# Varying an antibody Fv against an Hpt domain-containing protein

The target is an Hpt domain-containing protein from Planctomycetota: MADQSSRPGSGPIHSEFAGDPEMKELIELFLSELPQRIESINAAFRDGDAATLTRLTHQLRGASAGYGFPTLGSAAGEIEDRLRTLGKAAAPLALAKVSAEVNTLIDLCRRASAA

The starting Fv, with heavy and light chains each numbered sequentially: VH: QVQLVQSGAEVKKPGASVKVSCKASGYSITDYGMSWVRQAPGQGLEWMGVIFKNGDTEYAQKLQGRVTMTTDTSTSTAYMELRSLRSDDTAVYYCARFNYYSLDVWGQGTTVTVSS VL: DIQMTQSPSSLSASVGDRVTITCRASEDISSVLSWYQQKPGKAPKLLIYAADKLQTGVPSRFSGSGSGTDFTLTISSLQPEDFATYYCQQFVSGGTFGQGTKLEIK

Computed backbone of the complex, before any changes:
Amino acid sequence: MADQSSRPGSGPIHSEFAGDPEMKELIELFLSELPQRIESINAAFRDGDAATLTRLTHQLRGASAGYGFPTLGSAAGEIEDRLRTLGKAAAPLALAKVSAEVNTLIDLCRRASAA
Amino acid sequence: QVQLVQSGAEVKKPGASVKVSCKASGYSITDYGMSWVRQAPGQGLEWMGVIFKNGDTEYAQKLQGRVTMTTDTSTSTAYMELRSLRSDDTAVYYCARFNYYSLDVWGQGTTVTVSS
Amino acid sequence: DIQMTQSPSSLSASVGDRVTITCRASEDISSVLSWYQQKPGKAPKLLIYAADKLQTGVPSRFSGSGSGTDFTLTISSLQPEDFATYYCQQFVSGGTFGQGTKLEIK
Repeated sequence: MADQSSRPGSGPIHSEFAGDPEMKELIELFLSELPQRIESINAAFRDGDAATLTRLTHQLRGASAGYGFPTLGSAAGEIEDRLRTLGKAAAPLALAKVSAEVNTLIDLCRRASAA
Repeated sequence: QVQLVQSGAEVKKPGASVKVSCKASGYSITDYGMSWVRQAPGQGLEWMGVIFKNGDTEYAQKLQGRVTMTTDTSTSTAYMELRSLRSDDTAVYYCARFNYYSLDVWGQGTTVTVSS
Repeated sequence: DIQMTQSPSSLSASVGDRVTITCRASEDISSVLSWYQQKPGKAPKLLIYAADKLQTGVPSRFSGSGSGTDFTLTISSLQPEDFATYYCQQFVSGGTFGQGTKLEIK
């Protein structure tokens, strides 16, 4: 919380559908699941598990778009696209190349939850 | 207490092979990868490779074709075999647990001497 | 493979000094860099991972910084037990170590 105001784009991220009462419950559910998704993404990254990381970022990409979080969806998609371009021949150590993108995605997820 | 305990010192002739063991205790070896690092007398650390928890391996380019890394989960033991030994393979060989793109727990080292 | 160049190769300093050791990667390794301390006759010990994260049990006088190609290990107030050789390592393409920096207490 402290010092977030000193970074570009460090404030809370709100759903594009936040004003729709029919979306409120769905947005809250998505946000409630986000901490577990973050933990799973970070574990897959830490372990060099490219298949799991690809799957998790794919799922988050779709869910984020569906609940009005295009910034999260784009960040997850960037990781997914990078991993598919690296391919299966890119050994587990090559996952280190998406370290910055994983950190960005985690930061964005935290900012969405802070809303 | 997480601990890695390696097999004892080896003396080998050029052309032979050596297989160093690394027994893990205090954690499940199926949860982490294992890396091997060597250090020639008076020299720096040289990375040899890593075996990941899923069994995939990545070896240093210099050693590709001469090194094999394996694990035996039933005995909680990792192995590194180096073949076609040369005198410049004389070194202390370390196993180290791979965790989050770093090596957070190290074995005590195994001295391998290759001499004619 | 990515080459890691440490500077200086050796360093002499007094207790209480602020010491910096640098490590340069031949290509961008993001923040995927670790620092190790090795005392004579002992296995290396992890100090810093992910460029700036302090390993559990390591004194807070140790810190790391940097991203991309240029990284720094800092000891804010040198202690007698910090006499050792320090290595950086990347795990982006292989697991290449720097050549080491020997720190001698004067």

Every structure and every effect on binding described here was computed, not measured.

1. The first variant made the change light F91E, in CDR-L3, where the phenylalanine rested against the target's L93. Per the model, this probably impaired recognition of the target severely, and the starting design was kept. The complex could not be modelled with confidence. A likely reason is that a leucine is well served by a greasy ring, whereas a glutamate gives up favorable contact with water to sit there.

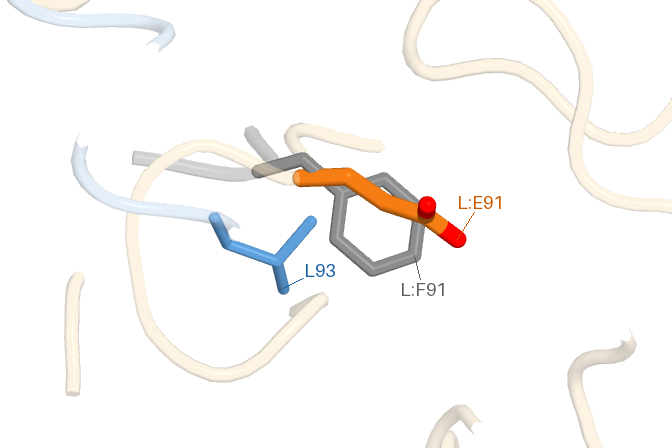
Light F91E beside the target's L93, with the old side chain in gray, the new one in orange and target residues in blue. These views use one predicted model apiece and draw its polar contacts as dashes; the description keeps to bonds found in a majority of the models.

2. Next came heavy F52I and light S30W. Heavy F52, in CDR-H2, lay against the target's P92 and L93, while light S30, in CDR-L1, only grazed the target's S99 and A100. With both in place, predicted binding was weaker than for the starting design. No reliable binding geometry emerged. The branched isoleucine may have fitted poorly, or the tryptophan may have been too bulky.

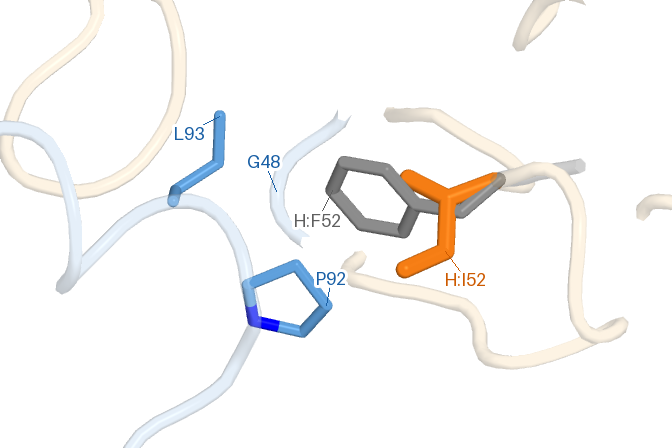
Heavy F52I with the target's G48, P92 and L93, the variant overlaid on the earlier design's pose.

3. Heavy Y101L was paired with light S30T. Heavy Y101, in CDR-H3, hydrogen-bonded to the backbone of the target's F45 and nestled against its F45, L93 and A96; light S30 made only glancing contact. The predicted affinity of this pair trailed far behind that of the starting design. The model could not settle on a placement. Leucine is hydrophobic but lacks tyrosine's reach and hydroxyl, which makes it the likelier cause, though the threonine was not tested alone.

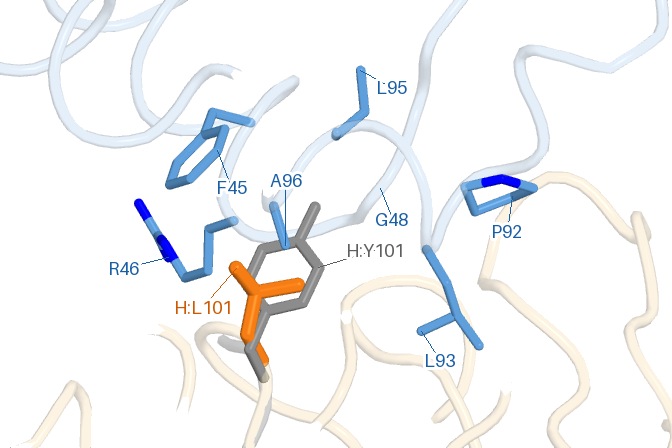
Heavy Y101L among target residues including F45, L93 and A96.

4. This variant combined heavy Y100A with light F91E. Heavy Y100, in CDR-H3, leaned on the target's F45 and R46, and light F91 on the target's L93. Per the model, the pair probably impaired recognition. The drop was smaller than for light F91E alone, but neither variant gave a trustworthy complex, so this is poor evidence that the alanine helped.

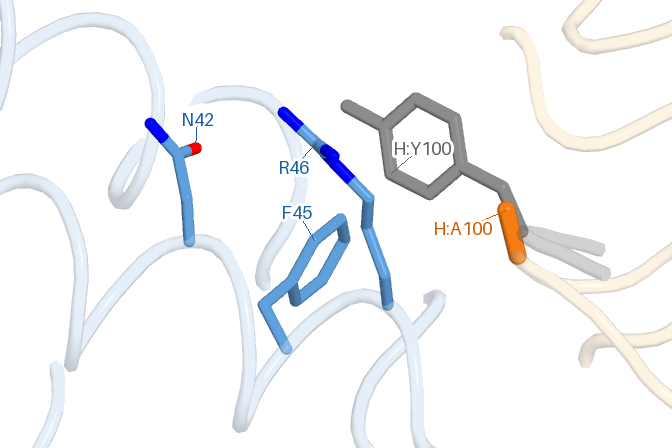
Heavy Y100A near the target's N42, F45 and R46.

5. Heavy F52Y added a hydroxyl to the ring that touched the target's P92 and L93. With it in place, predicted binding was much weaker than for the starting design. The modelled arrangement was too uncertain to read contacts from. Perhaps this nonpolar spot offered the hydroxyl neither room nor a hydrogen-bond partner.

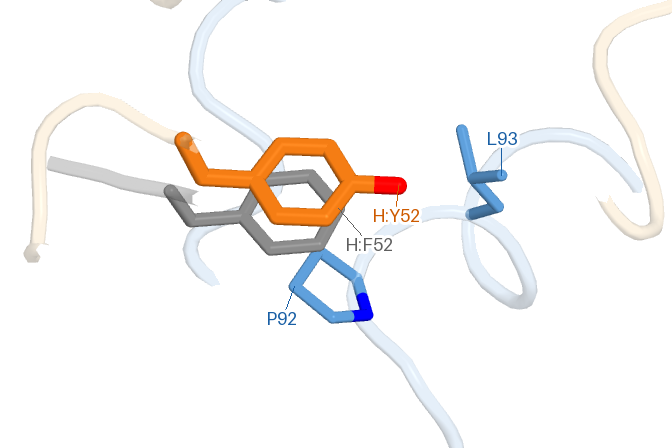
Heavy F52Y next to the target's P92 and L93.

6. Heavy Y101N came with light V92I. The tyrosine bridged the target's F45, L93 and A96, and the valine, in CDR-L3, sat against the target's A96 and K97. The expected affinity fell far short of the starting design's, and no dependable complex was found. Asparagine can form hydrogen bonds but is probably too short and polar to replace the ring. The extra bulk of isoleucine may also have contributed.

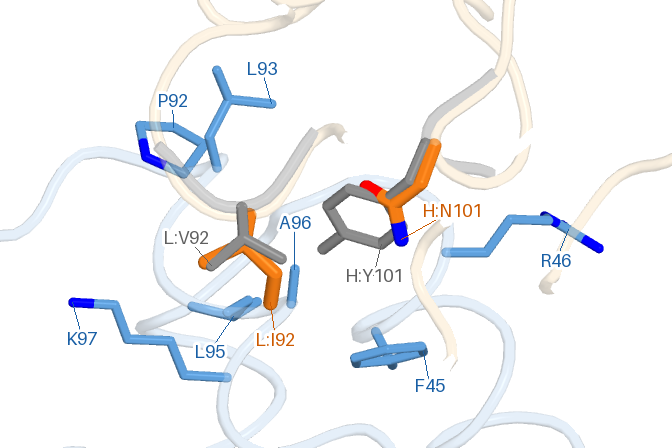
Heavy Y101N and light V92I overlaid on the earlier design's pose, with target residues including F45, L93, A96 and K97.

7. Heavy F52Y and heavy Y101R altered two aromatic residues that both contacted the target's L93. Per the model, they probably damaged recognition badly, and the Fv's placement was uncertain. Heavy F52Y had already caused a large predicted loss alone, so little can be concluded about the arginine, although a charge seems ill suited to the mostly nonpolar patch under heavy Y101.

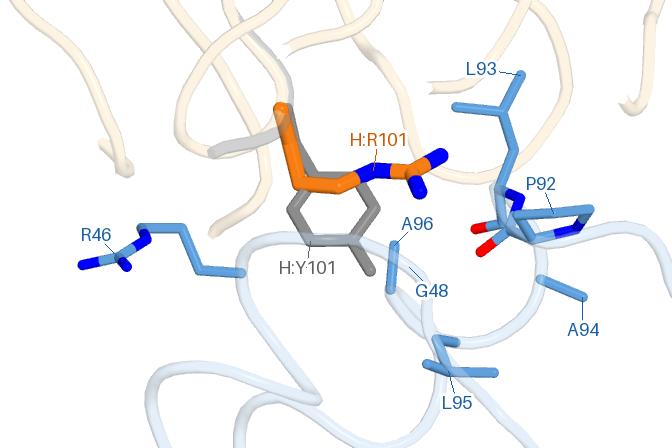
Heavy Y101R overlaid on the earlier design's pose, with target residues including R46, L93 and A96.

8. Heavy E58Y and heavy Y100W introduced larger side chains. The glutamate, in CDR-H2, lay along the target's L93, and the tyrosine against the target's F45 and R46. With these changes, predicted binding was weaker, and the starting design remained the best design so far. No convincing complex came out. Either ring could have crowded the interface, but their effects cannot be separated.

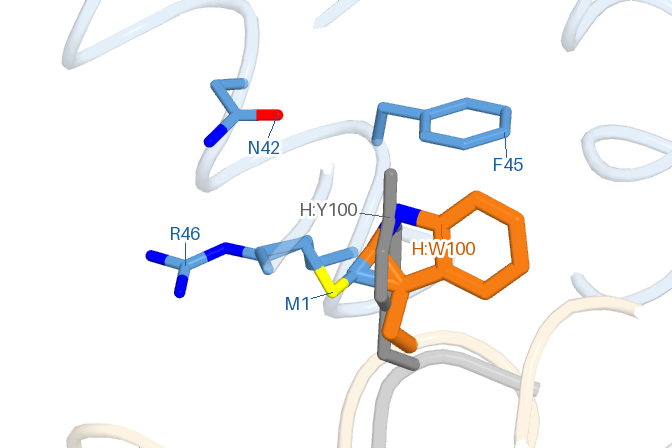
Heavy Y100W with the target's M1, N42, F45 and R46.

9. Light S31D was combined with light V92S. Light S31, in CDR-L1, had no consistent contact, while light V92 pressed against the target's A96 and K97. The predicted affinity exceeded that of the starting design, and both changes were carried forward. The aspartate hydrogen-bonded to the target's S99, and the smaller serine just brushed the target's L93, A94, A96 and K97. The new bond, relief of crowding, or both could explain the gain.

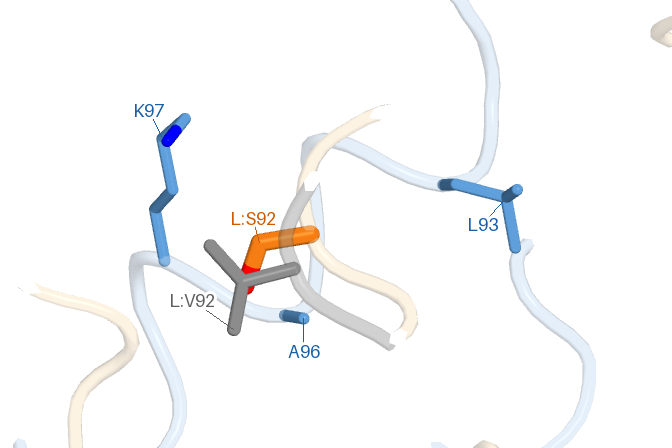
Light V92S beside the target's L93, A96 and K97.

10. Light S92F put a ring in place of that lightly touching serine. Per the model, it probably impaired recognition relative to variant 9, and the serine stayed. The phenylalanine did settle against the target's A96 and K97, and heavy Y101 gained contact with the target's L95. Those additions do not explain the loss, but they show that more contact need not mean a better predicted interface.

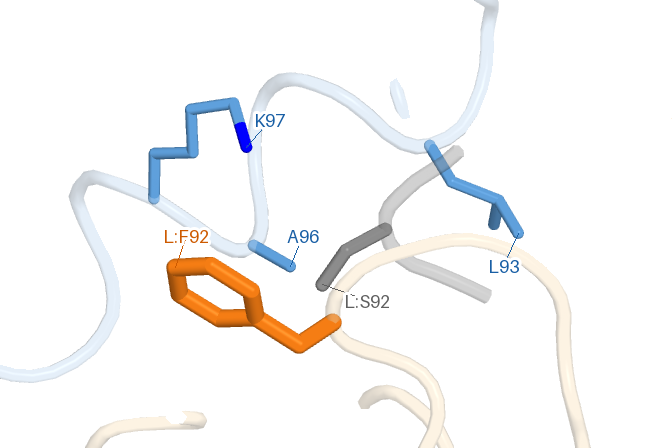
Light S92F with the target's L93, A96 and K97.

11. Light E27N changed a CDR-L1 glutamate that only skimmed the target's K97. With the asparagine in place, predicted binding was weaker than for the best design so far. The shorter, neutral side chain made no lasting contact. Opposite charges attract even without close packing, so the glutamate had probably contributed more than its faint contact suggested.

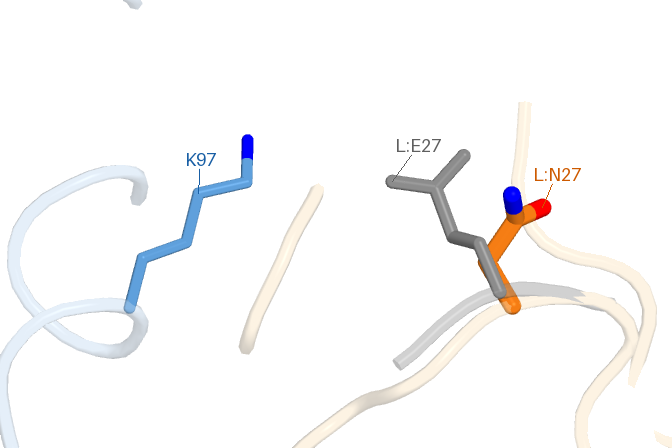
Light E27N and the target's K97.

12. Light S30E was tried with light S92V, a return to the original valine. Light S30 grazed the target's A96, S99 and A100, and light S92 the stretch around the target's A96 and K97. The computed affinity lagged far behind that of variant 9, and the binding geometry was unresolved. Valine had been accommodated in the starting design, which casts suspicion on the glutamate beside the new light D31, though neither change was isolated.

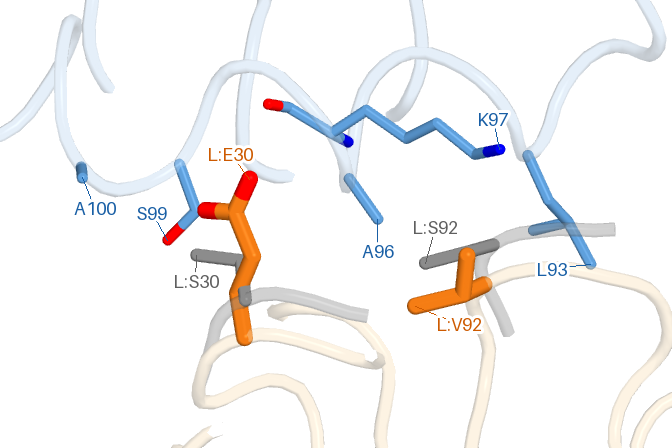
Light S30E and light S92V with the target's L93, A96, K97, S99 and A100.

13. Heavy F52I returned, now with light S92H. The phenylalanine covered the target's P92 and L93, while the serine made only light contacts. Per the model, the pair probably weakened recognition compared with variant 9. The isoleucine kept the target's P92 but lost L93, and the histidine met the target's K97. Heavy V50 picked up the target's L93, and heavy Y101 its L95. The lost contact may have mattered, or light position 92 may again have disfavored a ring.

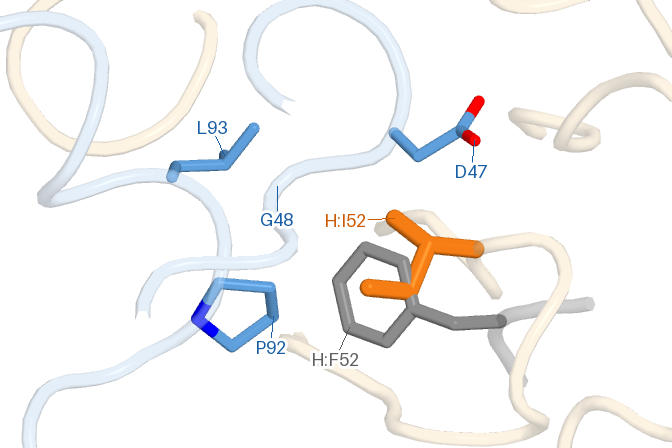
Heavy F52I near the target's D47, G48, P92 and L93.

14. Heavy D31N and light E27M each removed a negative charge. The aspartate, in CDR-H1, just reached the target's D47, and the glutamate just reached the target's K97. With both in place, predicted binding was far weaker than for the best design so far, and the complex was poorly defined. Losing the attraction to the lysine would fit variant 11, but such faint contacts do not account for so large a drop.

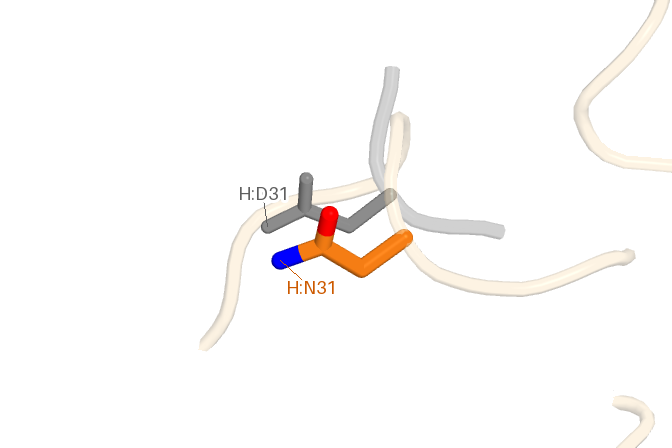
Heavy D31N, with no target residue close enough to be drawn.

15. Heavy Y101K, on its own, replaced the tyrosine that bonded to the target's F45 backbone and touched its F45, L93 and A96. The predicted affinity was far below that of variant 9, with no credible placement of the Fv. This isolated what variants 3, 6 and 7 had suggested. The site probably needs a broad ring and a well-placed hydrogen-bond donor together, which leucine, asparagine, arginine and lysine could not supply.

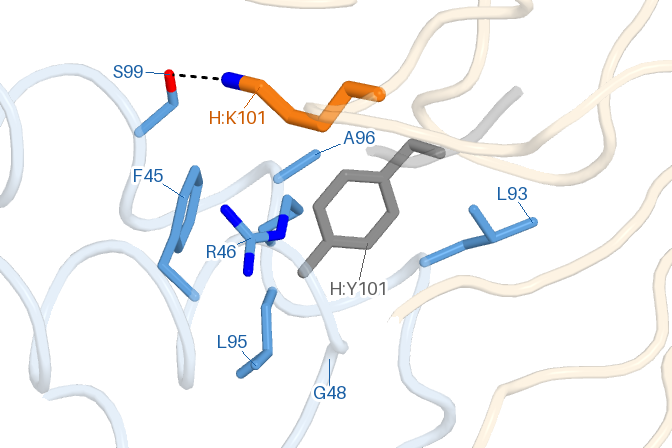
Heavy Y101K among target residues including F45, L93 and A96.

16. Heavy F52L was paired with heavy N99Y. The phenylalanine lay on the target's P92 and L93, and the asparagine, in CDR-H3, had no regular partner. Per the model, the pair probably enhanced recognition, and it became the best design so far. The leucine contacted the target's G48 and P92, and the tyrosine its R46. Heavy V50 now met the target's L93, while heavy D56 and E58 reached its P92. Leucine, branching farther from the backbone than isoleucine, may have let CDR-H2 settle closer, but the tyrosine could equally have supplied the gain.

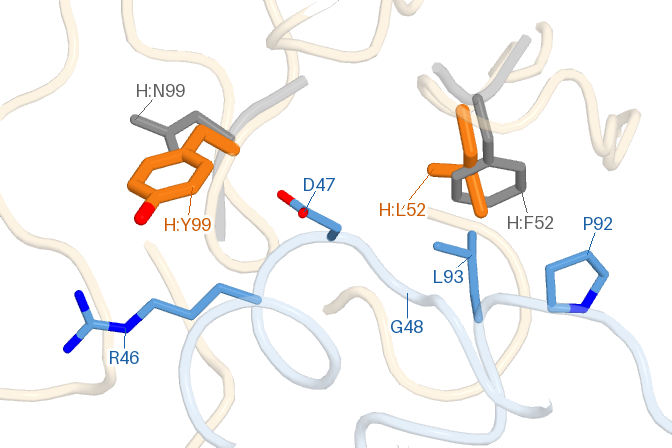
Heavy F52L and heavy N99Y with the target's R46, D47, G48, P92 and L93.

17. Heavy T57I changed a CDR-H2 threonine that had only marginal contact with the target's P92. With isoleucine in place, predicted binding was stronger than for variant 16, and the change was kept. The contact was just as marginal afterwards, so it does not explain the improvement. An effect on the loop's own shape is one possibility.

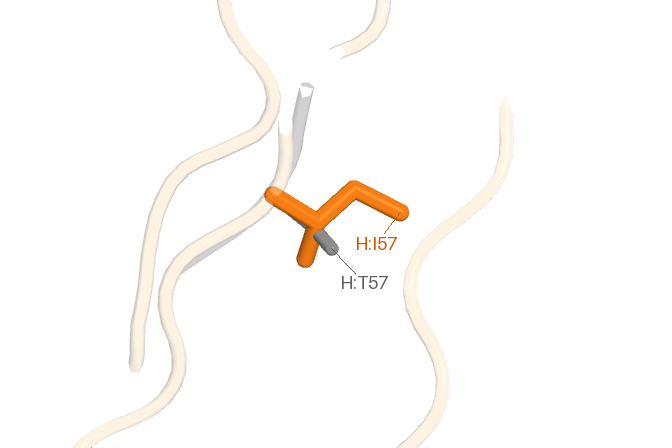
Heavy T57I, with no target residue near enough to be shown.

18. Heavy Y100L came with light D31E. The tyrosine rested on the target's R46, and the aspartate by now hydrogen-bonded to the target's S99 and N103. The predicted affinity fell well below that of variant 17, a large loss, and no reliable complex was obtained. Leucine lacks a flat face for an arginine to lie against, and glutamate's extra carbon could have misplaced both hydrogen bonds. Either might be responsible.

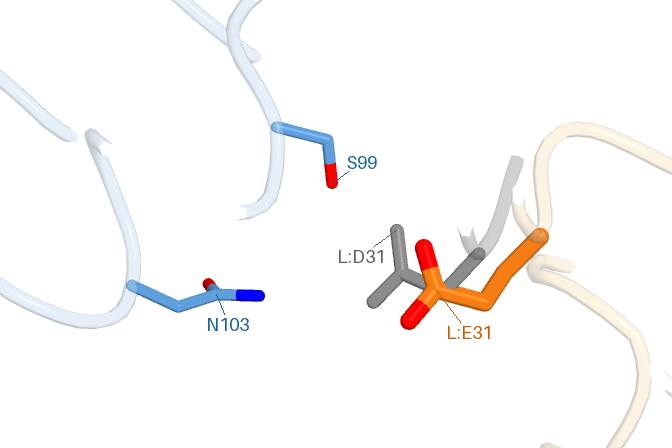
Light D31E with the target's S99 and N103.

Variant 17 was the best design overall, carrying heavy F52L, T57I and N99Y with light S31D and V92S. Its predicted binding was far better than the starting design's, and its interface was modelled with moderate confidence.

Its sequence: VH: QVQLVQSGAEVKKPGASVKVSCKASGYSITDYGMSWVRQAPGQGLEWMGVILKNGDIEYAQKLQGRVTMTTDTSTSTAYMELRSLRSDDTAVYYCARFYYYSLDVWGQGTTVTVSS VL: DIQMTQSPSSLSASVGDRVTITCRASEDISDVLSWYQQKPGKAPKLLIYAADKLQTGVPSRFSGSGSGTDFTLTISSLQPEDFATYYCQQFSSGGTFGQGTKLEIK

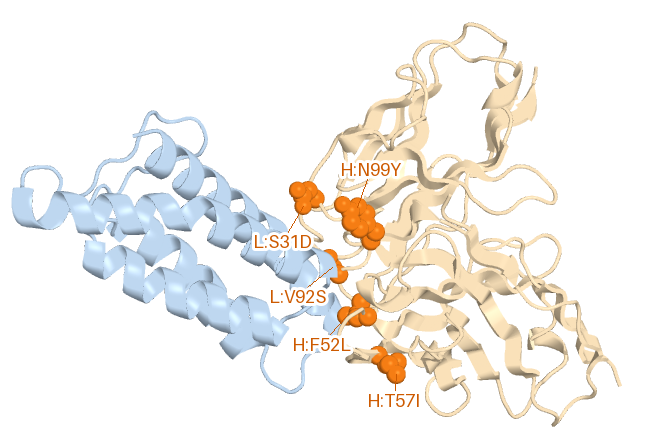
The whole final complex, with the target in pale blue, the binder in pale orange and side chains that differ from the start as orange spheres.

The predictions favor a binder that encloses the target's helical L93 in largely nonpolar side chains, here heavy W47, V50, F98 and Y101 and light F91. The evidence is strongest for tyrosine at heavy 101, which also bonded to the target's F45 backbone, and phenylalanine at light 91. Light V32 covered the target's A96, and heavy Y100 lay against its R46. Every variant replacing heavy Y100 lost ground, though each carried a second change.

Around that core, the predictions favor matched polar partners: heavy K53 forming a salt bridge with the target's D47, light E27 forming one with its K97, and a short aspartate at light 31 bonding to its S99 and N103. Heavy D56 and E58 lay against the target's P92, with heavy E58 also bonding to the target's L93 backbone.

They also favor a small serine at light 92, leucine at heavy 52 beside the target's G48, isoleucine at heavy 57 and tyrosine at heavy 99. Of these, only the isoleucine's gain was isolated, and the tyrosine showed no firm contact in the final model. The predictions argue against a charge at light 91 or heavy 101, tyrosine at heavy 52, a bulky ring at light 92, and removing the negative charge facing the target's K97.